# Changing an antibody against a Bacillota kinase-domain protein

A tryptophan sits in a helix at the binding site, amid a mixture of nonpolar, polar and charged neighbours. It belongs to our target, a phosphoribulokinase/uridine kinase domain-containing protein from Bacillota.

Target sequence: MEVRKLALEINGEIERLSKEKKSLLIAIDGRSASGKSSLARALCETHGYGLVSMDDFFLRSQQRTSERLSEIGGNIDYERFTEEVLLPLSRGKKVSYRPFNCQVMDFDEEKTLDLPGVVIVEGSYSLHPRFQDYYDLKIFLDLEPERQLNRIEKRNPDKFKDFKDKWIPMEEAYFNGFSIRRIADRVYSTDYCLETE

Starting antibody Fv: VH: EVQLVQSGPEVKKPGASIKVSCRASGYIIALYAITWVRQAPGQGLEWMGWIHSLFDETNSAQKFQGRVTMTTDTSTSTAYMEVRSLRSDDTAVYYCARIIGNEGYGKYGYYWGQGTLVTVSS VL: DIVMTQSPLSLPVTLGQPASISCRSSRGLQLRNYYFLLNWFQQRPGQSPRRLIHNAYNRDSGVPDRFSGSGSRTDFTLKISRVEAEDVGVYYCMQSYDGTNTFGQGTKVEIK

Predicted structure:
């Protein structure tokens, strides 16, 4: 399924939900190499939806304890994401936050979402139990494990061992430990989804 | 079951180095930090550092920075802690430990290795 | 490093009576969003340590409910509501603030 075709299908659902609610919060979670970022970009560029990436909400240095990093999804600043994004959106308010920059281990320049009608939250751990009740539509992008490994090996051979030995096992612990596929409203396979435009 | 099995006791001379191993079983070692703690005879617990290989992160107490190295080998499920330039006051039992994180089941705790006695004497 | 100071360092107790151990940190242990990064450990004679309490208040799995933790900011307390013979050992507080750890000196609990 091409990313553009999937974006059209999902936007049909968003438009249907928009008839019932003025502000919508949509989550896109899924397996590494499943095309989450490409899908979110296609939706936002075509329709002007707001976009929040989970990658903007990593912990700062002083928050990175051995205990926190050993929690499933614990490298995410859950508290800041909730306070700066989820709560304002749930109250119909303007969103303003400072993205985390991994290279300096601190905040970048402030981002603002004005007039938040439809907002897409994209990235690993978007459907973490702490956030699930905020979303109007929960999307999970799936991929056969062997195909996932093949895509990672072709795209990033230098990182393949780390994905196989570390990141994919963590990802599986997350999906299974919190039953993420069952919680999602929509599960799509991107086994046939080719590279983005 | 989760187990942490450490290498056996060692006797070293001042100026030498020691590398203590901690083999993990029953889980994927990359997903949890491994913490190293030592206890000199008749003394309290002293934190040395931790390593989390998924994130490629380490942290250590100031007194050990520059002479302690922590590593993991995910293929053998083993963590290592090396102390260089040993002194007699490095004589201690060295422990590795793993936190029981939030795994979606509400379980909390620590798994501990059995300890490794390192004796530094001339 | 954050300094953790325990009081008392030696605590003789009578079986069946309450016991209380204090721990003070050189700085506040609350991170952003209301976390108290303070732990309590027990080490029985000849054994590896065991964590009893995390986040200042929360018992670890399998820890008897006679153990409780309290406190805030810089001052924390471990209480044993009714001491049993198996509670003999050394108790440590440990901070996990800012990614570093520091143990207190330990409190040796003995039966009178």
């Amino acid at each position: 399924m091409e990313v553009r075709k999937l974006a059209l299908e999902i936007n049909g659902e968003i438009e249907r939900l928009s008839k019932e609610k003025k502000s919508l919060l949509i989550a896109i979670d899924g397996r590494s190499a499943s095309g989450k970022s490409s899908l979110a970009r296609a939706l936002c560029e075509t329709h002007g939806y707001g976009l929040v990436s989970m990658d903007d909400f990593f912990l700062r240095s002083q928050q990175r304890t051995s205990e926190r990093l050993s929690e499933i999804g614990g490298n995410i600043d859950y508290e800041r994401f909730t306070e700066e994004v989820l709560l304002p959106l749930s109250r119909g308010k303007k969103v303003s936050y400072r993205p985390f920059n991994c290279q300096v281990m601190d905040f970048d320049e402030e981002k603002t979402l004005d007039l938040p009608g439809v907002v897409i939250v994209e990235g690993s751990y978007s459907l973490h139990p702490r956030f699930q009740d905020y979303y109007d539509l929960k999307i999970f992008l799936d991929l056969e494990p062997e195909r996932q490994l093949n895509r990672i090996e072709k795209r990033n051979p230098d990182k393949f061992k780390d994905f196989k030995d570390k990141w994919i096992p963590m990802e599986e612990a997350y999906f299974n430990g919190f039953s993420i596929r069952r919680i999602a409203d929509r599960v799509y396979s991107t086994d046939y989804c080719l590279e983005t435009e | 079951e989760v187990q942490l099995v450490q290498s056996g006791p060692e006797v070293k001379k001042p100026g030498a180095s020691i590398k203590v191993s901690c083999r993990a079983s029953g889980y994927i070692i990359a997903l949890y930090a491994i913490t190293w703690v030592r206890q000199a005879p008749g003394q309290g617990l002293e934190w040395m550092g931790w390593i989390h290989s998924l994130f490629d992160e380490t942290n250590s107490a100031q007194k050990f920075q520059g002479r302690v190295t922590m590593t993991t080998d995910t293929s053998t499920s083993t963590a290592y802690m090396e102390v260089r330039s040993l002194r007699s006051d490095d004589t201690a039992v060295y422990y590795c430990a793993r936190i029981i994180g939030n795994e979606g089941y509400g379980k909390y705790g620590y798994y501990w290795g059995q300890g490794t006695l390192v004796t530094v004497s001339s | 490093d954050i300094v953790m100071t325990q009081s008392p360092l030696s605590l003789p107790v009578t079986l069946g009576q309450p016991a209380s151990i204090s721990c003070r940190s050189s700085r506040g242990l609350q991170l952003r969003n209301y976390y108290f990064l303070l732990n309590w450990f027990q080490q029985r004679p000849g054994q590896s340590p065991r964590r009893l309490i995390h986040n200042a208040y929360n018992r670890d799995s399998g820890v008897p409910d006679r153990f409780s933790g309290s406190g805030s900011r810089t001052d924390f307390t471990l209480k044993i509501s009714r001491v049993e013979a198996e509670d003999v050992g050394v108790y440590y507080c440990m901070q996990s603030y800012d990614g570093t750890n520091t143990f207190g000196q330990g409190t040796k609990v003995e039966i009178k």

Every structure and binding outcome here is computed, not measured. Numbering runs sequentially along each chain, without an antibody scheme. Each candidate is compared with the baseline, the best design so far.

## Heavy-chain Y110L and light-chain S96G

Problem: In CDR-H3, Tyr110 has no steady target contact; in CDR-L3, Ser96 grazes target Thr65 and Glu67. Are these changes likely to reinforce the interaction?

Solution: No, it is likely left as is, and the baseline stays. Light-chain Gly96 grazes Thr65 and heavy-chain Leu110 makes no steady contact, so little seems at stake.

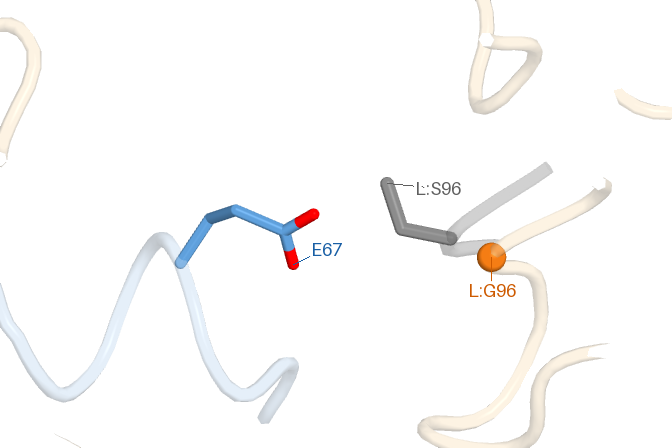
Light-chain S96G beside target Glu67, with the old side chain gray, the new orange and the target blue. The close-ups each come from a single predicted structure, whose polar contacts are dashed; some don't hold up in repeat predictions, and the text doesn't count them.

## Heavy-chain G104S and light-chain N33D

Problem: CDR-H3 Gly104 brushes target Gly177 and Phe178, while CDR-L1 Asn33 has no steady contact. Does this pair improve predicted binding, or is it a liability?

Solution: Neither, so the baseline stays. Heavy-chain Ser104 packs against Phe178, but heavy-chain Glu57 stops packing against target Arg64, perhaps offsetting that gain. Light-chain Asp33 remains uninvolved.

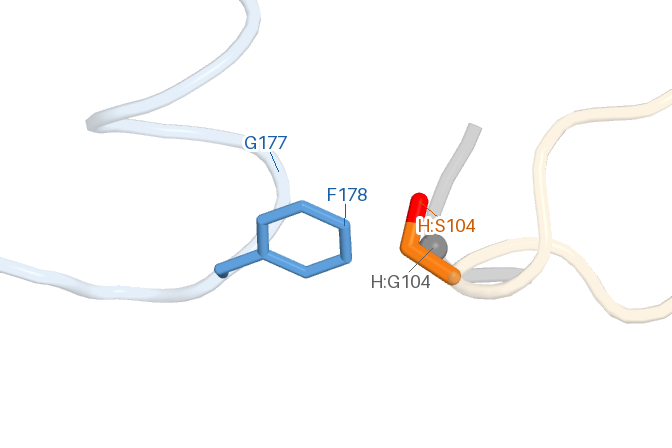
Heavy-chain G104S with target Gly177 and Phe178.

## Heavy-chain L31R and T35S

Problem: In CDR-H1, Leu31 rests against target Met170 and Thr35 has no steady contact. Is the predicted effect on affinity enhancing, neutral or detrimental?

Solution: Strongly detrimental, and the candidate is dropped. No reliable bound structure emerges. A charged arginine probably suits the methionine surface poorly, though T35S may contribute.

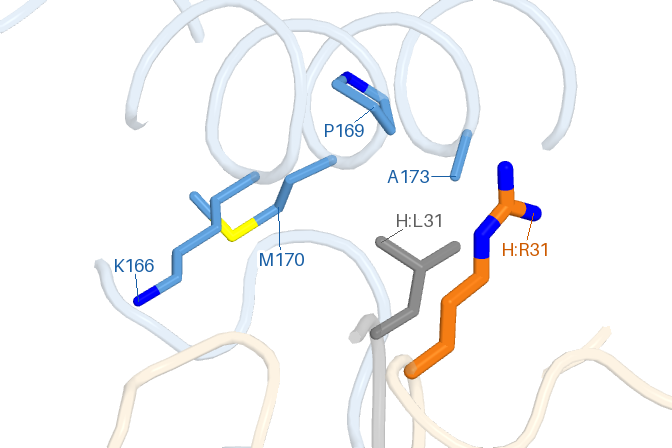
Heavy-chain L31R with target Lys166, Pro169, Met170 and Ala173.

## Heavy-chain H52N and light-chain S96Y

Problem: CDR-H2 His52 lies against target Leu69 and hydrogen-bonds to its backbone; CDR-L3 Ser96 skims target Thr65 and Glu67. Do the changes weaken or strengthen the modelled grip?

Solution: They weaken it, so neither is kept. Heavy-chain Asn52 only brushes Leu69, without the hydrogen bond. Light-chain Tyr96 packs against Glu67 and other contacts appear, but these apparently cannot replace the histidine's fit.

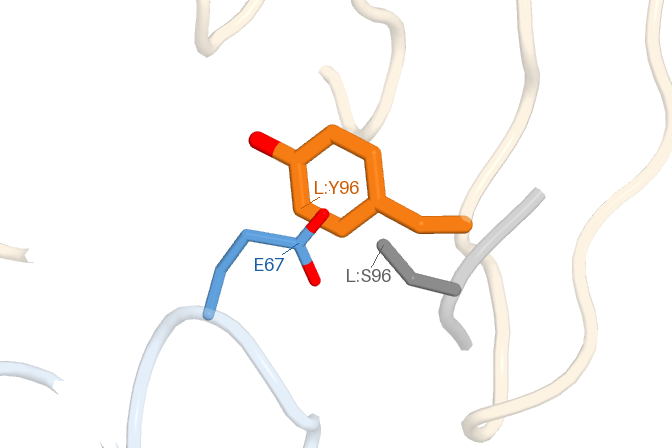
Light-chain S96Y beside target Glu67.

## Heavy-chain I28T and A33R

Problem: In CDR-H1, Ile28 leans on target Pro169. Ala33 sits against target Ser66, with its backbone hydrogen-bonded to target Ser70. True or false: this candidate is predicted to bind less well than the baseline.

Solution: True, far less well, and it is discarded. Its placement is uncertain. Arginine may crowd the target helix, while threonine offers the proline less nonpolar surface.

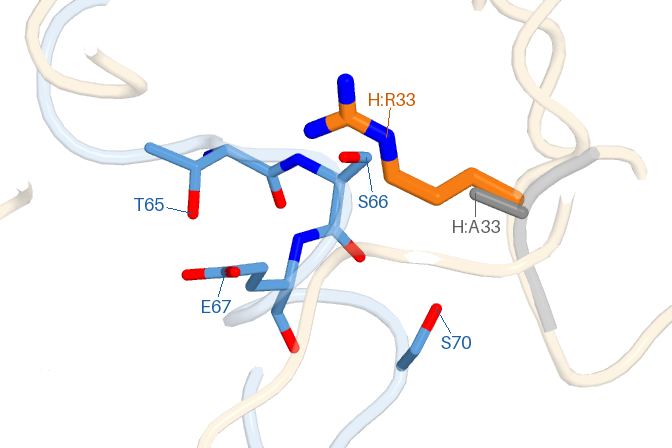
Heavy-chain A33R, laid onto the earlier design's pose, with target Thr65, Ser66, Glu67 and Ser70.

## Heavy-chain A33V and Y110S

Problem: Ala33 touches target Ser66 and Ser70, whereas Tyr110 has no steady partner. Are these changes likely to reinforce the interaction?

Solution: No, it is likely badly undermined, and the baseline stays. Again there is no dependable pose. Since heavy-chain position 110 tolerated leucine, suspicion falls on the added bulk at 33, although Y110S is not cleared.

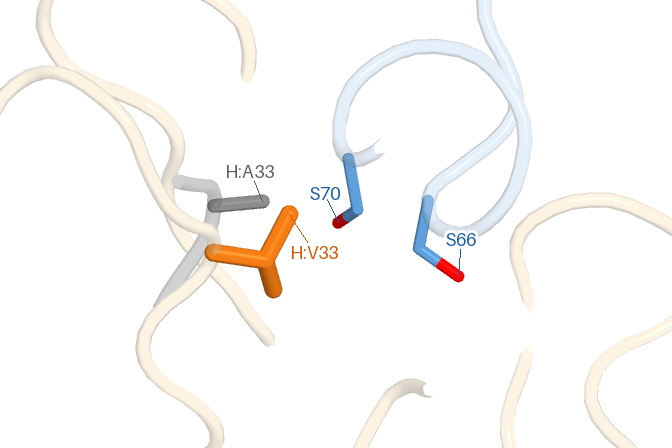
Heavy-chain A33V with target Ser66 and Ser70.

## Light-chain R32F and D98T

Problem: CDR-L1 Arg32 forms a salt bridge with target Asp77 but lies near the like-charged target Arg60. CDR-L3 Asp98 grazes target Gln62 and Thr65. Does the pair improve predicted binding, or is it a liability?

Solution: It improves predicted binding and becomes the baseline. Light-chain Phe32 packs against target Arg60 and Gln63, while light-chain Thr98 brushes Gln62. Light-chain Leu31 settles against both glutamines, and heavy-chain Ser53 gains a hydrogen bond to target Lys166. Trading repulsion for aromatic packing plausibly outweighs the lost salt bridge, though D98T may share the credit.

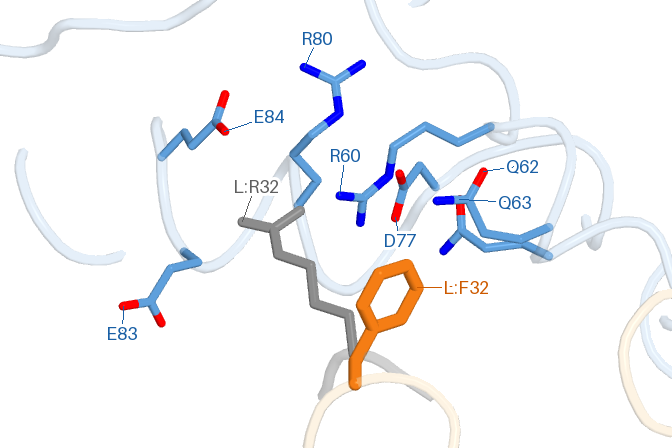
Light-chain R32F with target residues including Arg60, Gln62, Gln63 and Asp77.

## Heavy-chain G101V and G104V

Problem: In this baseline's CDR-H3, Gly101 skims target Ser70, Glu71 and Ile72, and Gly104 has no steady contact. Is the predicted effect on affinity enhancing, neutral or detrimental?

Solution: Enhancing, and both changes carry forward. Heavy-chain Val101 packs against Glu71, and Val104 against target Phe178. Light-chain Arg51 gains a salt bridge to target Glu67, though heavy-chain Leu31 loses touch with target Pro169. The valines may fill gaps and stiffen the loop.

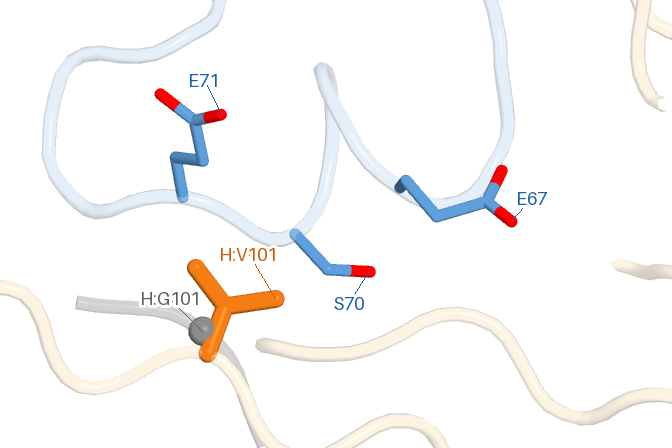
Heavy-chain G101V with target Glu67, Ser70 and Glu71.

## Heavy-chain I99P with light-chain S96D and Y97L

Problem: CDR-H3 Ile99 rests on target Glu67. In CDR-L3, Ser96 grazes target Thr65 and Glu67, and Tyr97 has no steady contact. Do the changes weaken or strengthen the modelled grip?

Solution: They strengthen it, and all three join the baseline. Heavy-chain Pro99 still rests on Glu67. Light-chain Asp96 packs against Thr65 but brings negative charge near Glu67, and light-chain Leu97 remains uninvolved. These contacts do not clearly explain the gain; proline may steady its loop.

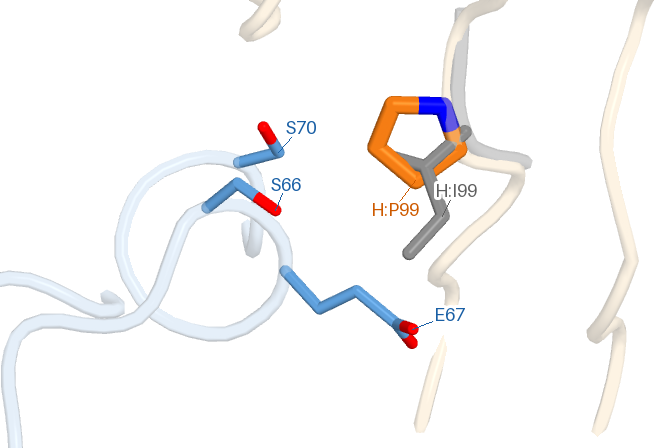
Heavy-chain I99P with target Ser66, Glu67 and Ser70.

## Heavy-chain L31D with light-chain F32R and Y34D

Problem: Heavy-chain Leu31 now covers target Pro169 and Met170. In CDR-L1, Phe32 meets target Arg60, Gln62 and Gln63, and Tyr34 meets target Glu79. True or false: this candidate is predicted to bind less well than the baseline.

Solution: True, by a wide margin, so it is dropped. Heavy-chain Asp31 merely brushes target Leu69 and Ser70. Light-chain Arg32 shifts to Glu79, and light-chain Asp34 has no steady partner. Heavy-chain Ala30 and Ser53 also lose target Lys166. Putting charges in place of these packing side chains probably unsettles both edges of the interface.

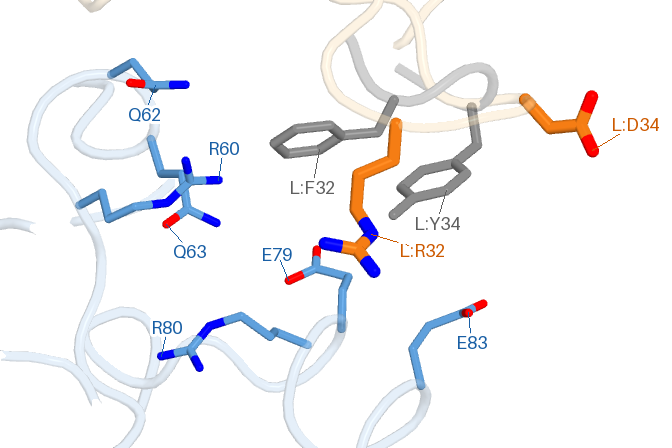
Light-chain F32R and Y34D with target residues including Arg60, Gln62, Gln63 and Glu79.

## Heavy-chain A33T and E57F

Problem: Ala33 contacts target Ser66 and Ser70, and CDR-H2 Glu57 forms a salt bridge with target Arg64. Are these changes likely to reinforce the interaction?

Solution: No, it is likely severely undermined, and neither is kept. Heavy-chain Thr33 adds hydrogen bonds to Ser70 and the Ser66 backbone, but heavy-chain Phe57 only grazes Arg64 and target Leu69. The lost salt bridge, extra bulk at 33, or both may outweigh the new bonds.

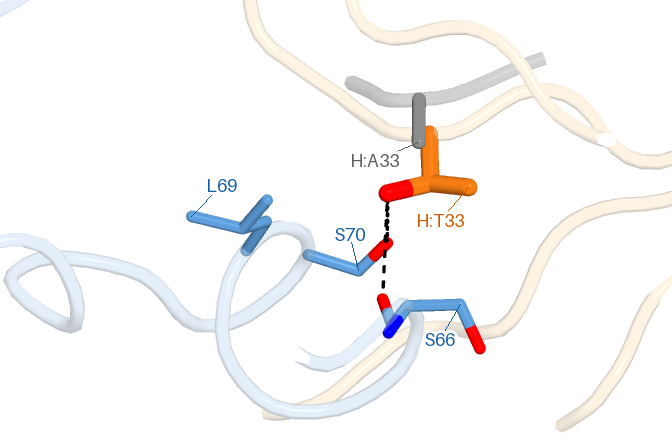
Heavy-chain A33T with target Ser66, Leu69 and Ser70.

## Heavy-chain H52Q and S53G

Problem: In CDR-H2, His52 packs against and hydrogen-bonds to target Leu69, while Ser53 bonds to target Lys166 through both backbone and side chain. Does this pair improve predicted binding, or is it a liability?

Solution: It is a large predicted liability, and the baseline stays. Heavy-chain Gln52 preserves the Leu69 contacts, and Gly53 keeps only the backbone bond. That modest loss hardly explains the drop; the histidine's shape may matter, or glycine may loosen the loop.

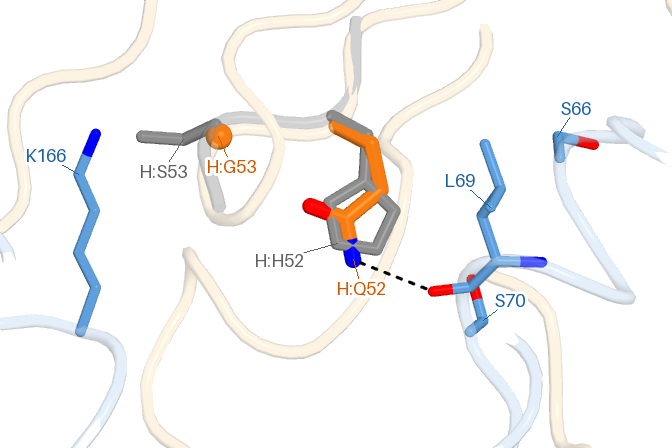
Heavy-chain H52Q and S53G with target Ser66, Leu69, Ser70 and Lys166.

## Heavy-chain A30N and light-chain Y34L

Problem: CDR-H1 Ala30 lies against target Lys166, and CDR-L1 Tyr34 against target Glu79. Is the predicted effect on affinity enhancing, neutral or detrimental?

Solution: Neutral, so the baseline stays. Light-chain Leu34 keeps the Glu79 contact, while heavy-chain Asn30 only brushes target Asp165. Heavy-chain Ser53 loses its bonds to Lys166, but heavy-chain Asp56 forms a salt bridge there, perhaps compensating.

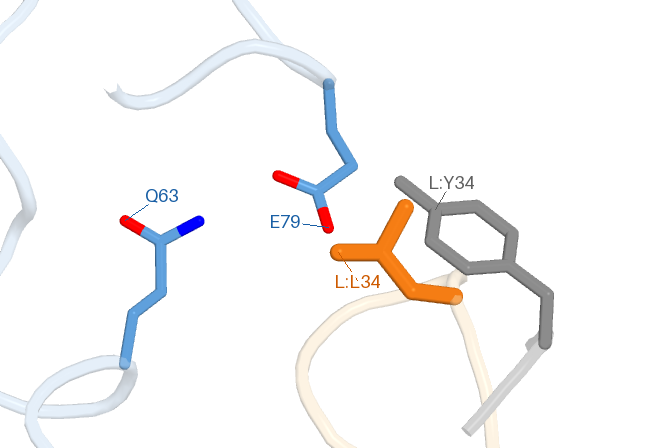
Light-chain Y34L with target Gln63 and Glu79.

## Heavy-chain V104A, Y105E and Y110V

Problem: In CDR-H3, Val104 touches target Phe178, Tyr105 has no steady contact, and Tyr110 now hydrogen-bonds to target Glu67. Do the changes weaken or strengthen the modelled grip?

Solution: Neither; it is essentially unchanged, and the baseline stays. Heavy-chain Ala104 still reaches Phe178, while Glu105 and Val110 have no steady partners. The tyrosine's hydrogen bond therefore seems dispensable.

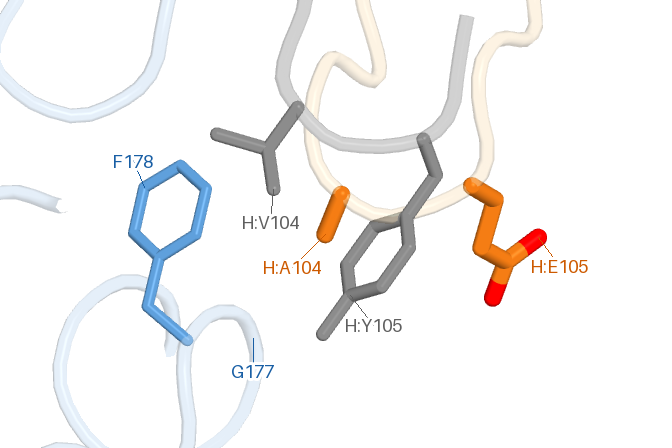
Heavy-chain V104A and Y105E with target Gly177 and Phe178, the old binder laid onto the new pose.

## Heavy-chain A33V and Y105F

Problem: Ala33 sits against target Ser66 and bonds to target Ser70 through its backbone; Tyr105 has no steady contact. True or false: this candidate is predicted to bind less well than the baseline.

Solution: True, much less well, and it is discarded. Heavy-chain Val33 packs against Ser66 and target Leu69 but loses the Ser70 bond, and heavy-chain Pro99 leaves target Glu67. Heavy-chain Phe105 reaches target Phe178. Every enlargement of Ala33 accompanies a large predicted loss, suggesting limited room, though none is tested alone.

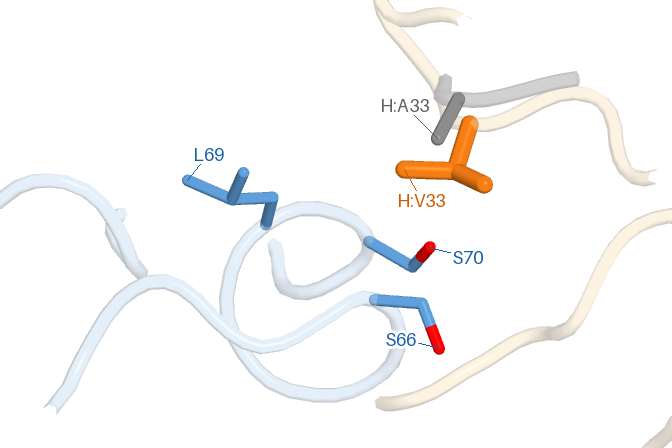
Heavy-chain A33V with target Ser66, Leu69 and Ser70.

## What this target wants

The best design carries heavy-chain I99P, G101V and G104V with light-chain R32F, S96D, Y97L and D98T. Its interface is confidently modelled, and it is predicted to bind far better than the start.

Final sequence: VH: EVQLVQSGPEVKKPGASIKVSCRASGYIIALYAITWVRQAPGQGLEWMGWIHSLFDETNSAQKFQGRVTMTTDTSTSTAYMEVRSLRSDDTAVYYCARPIVNEVYGKYGYYWGQGTLVTVSS VL: DIVMTQSPLSLPVTLGQPASISCRSSRGLQLFNYYFLLNWFQQRPGQSPRRLIHNAYNRDSGVPDRFSGSGSRTDFTLKISRVEAEDVGVYYCMQDLTGTNTFGQGTKVEIK

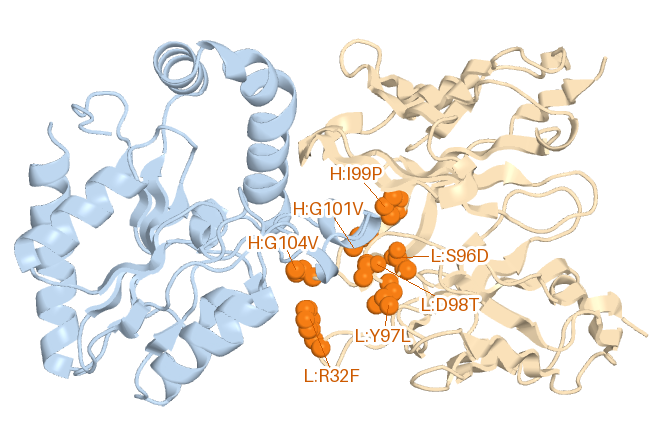
The final complex, with the target pale blue, the binder pale orange and side chains that differ from the start as orange spheres.

The predictions favor keeping the heavy-chain core: small Ala33 against target Ser66 and Ser70, His52 at target Leu69, Ser53 at target Lys166, and Glu57 paired with target Arg64. Nonpolar heavy-chain Ile28 and Leu31 cover target Pro169 and Met170. Heavy-chain Trp50, Leu54 and Phe55, never varied, pack around target Leu69 and Trp167.

Around that core, they favor aromatic light-chain Phe32 against target Arg60 and Gln63, and compact nonpolar heavy-chain residues at 99, 101 and 104, facing target Glu67, Glu71 and Phe178. These gains all come from combined changes, so individual credit is uncertain. Heavy-chain 110 appears more forgiving.

They disfavor candidates that enlarge heavy-chain Ala33, put a charge at heavy-chain 31 or replace heavy-chain His52, even when new contacts appear.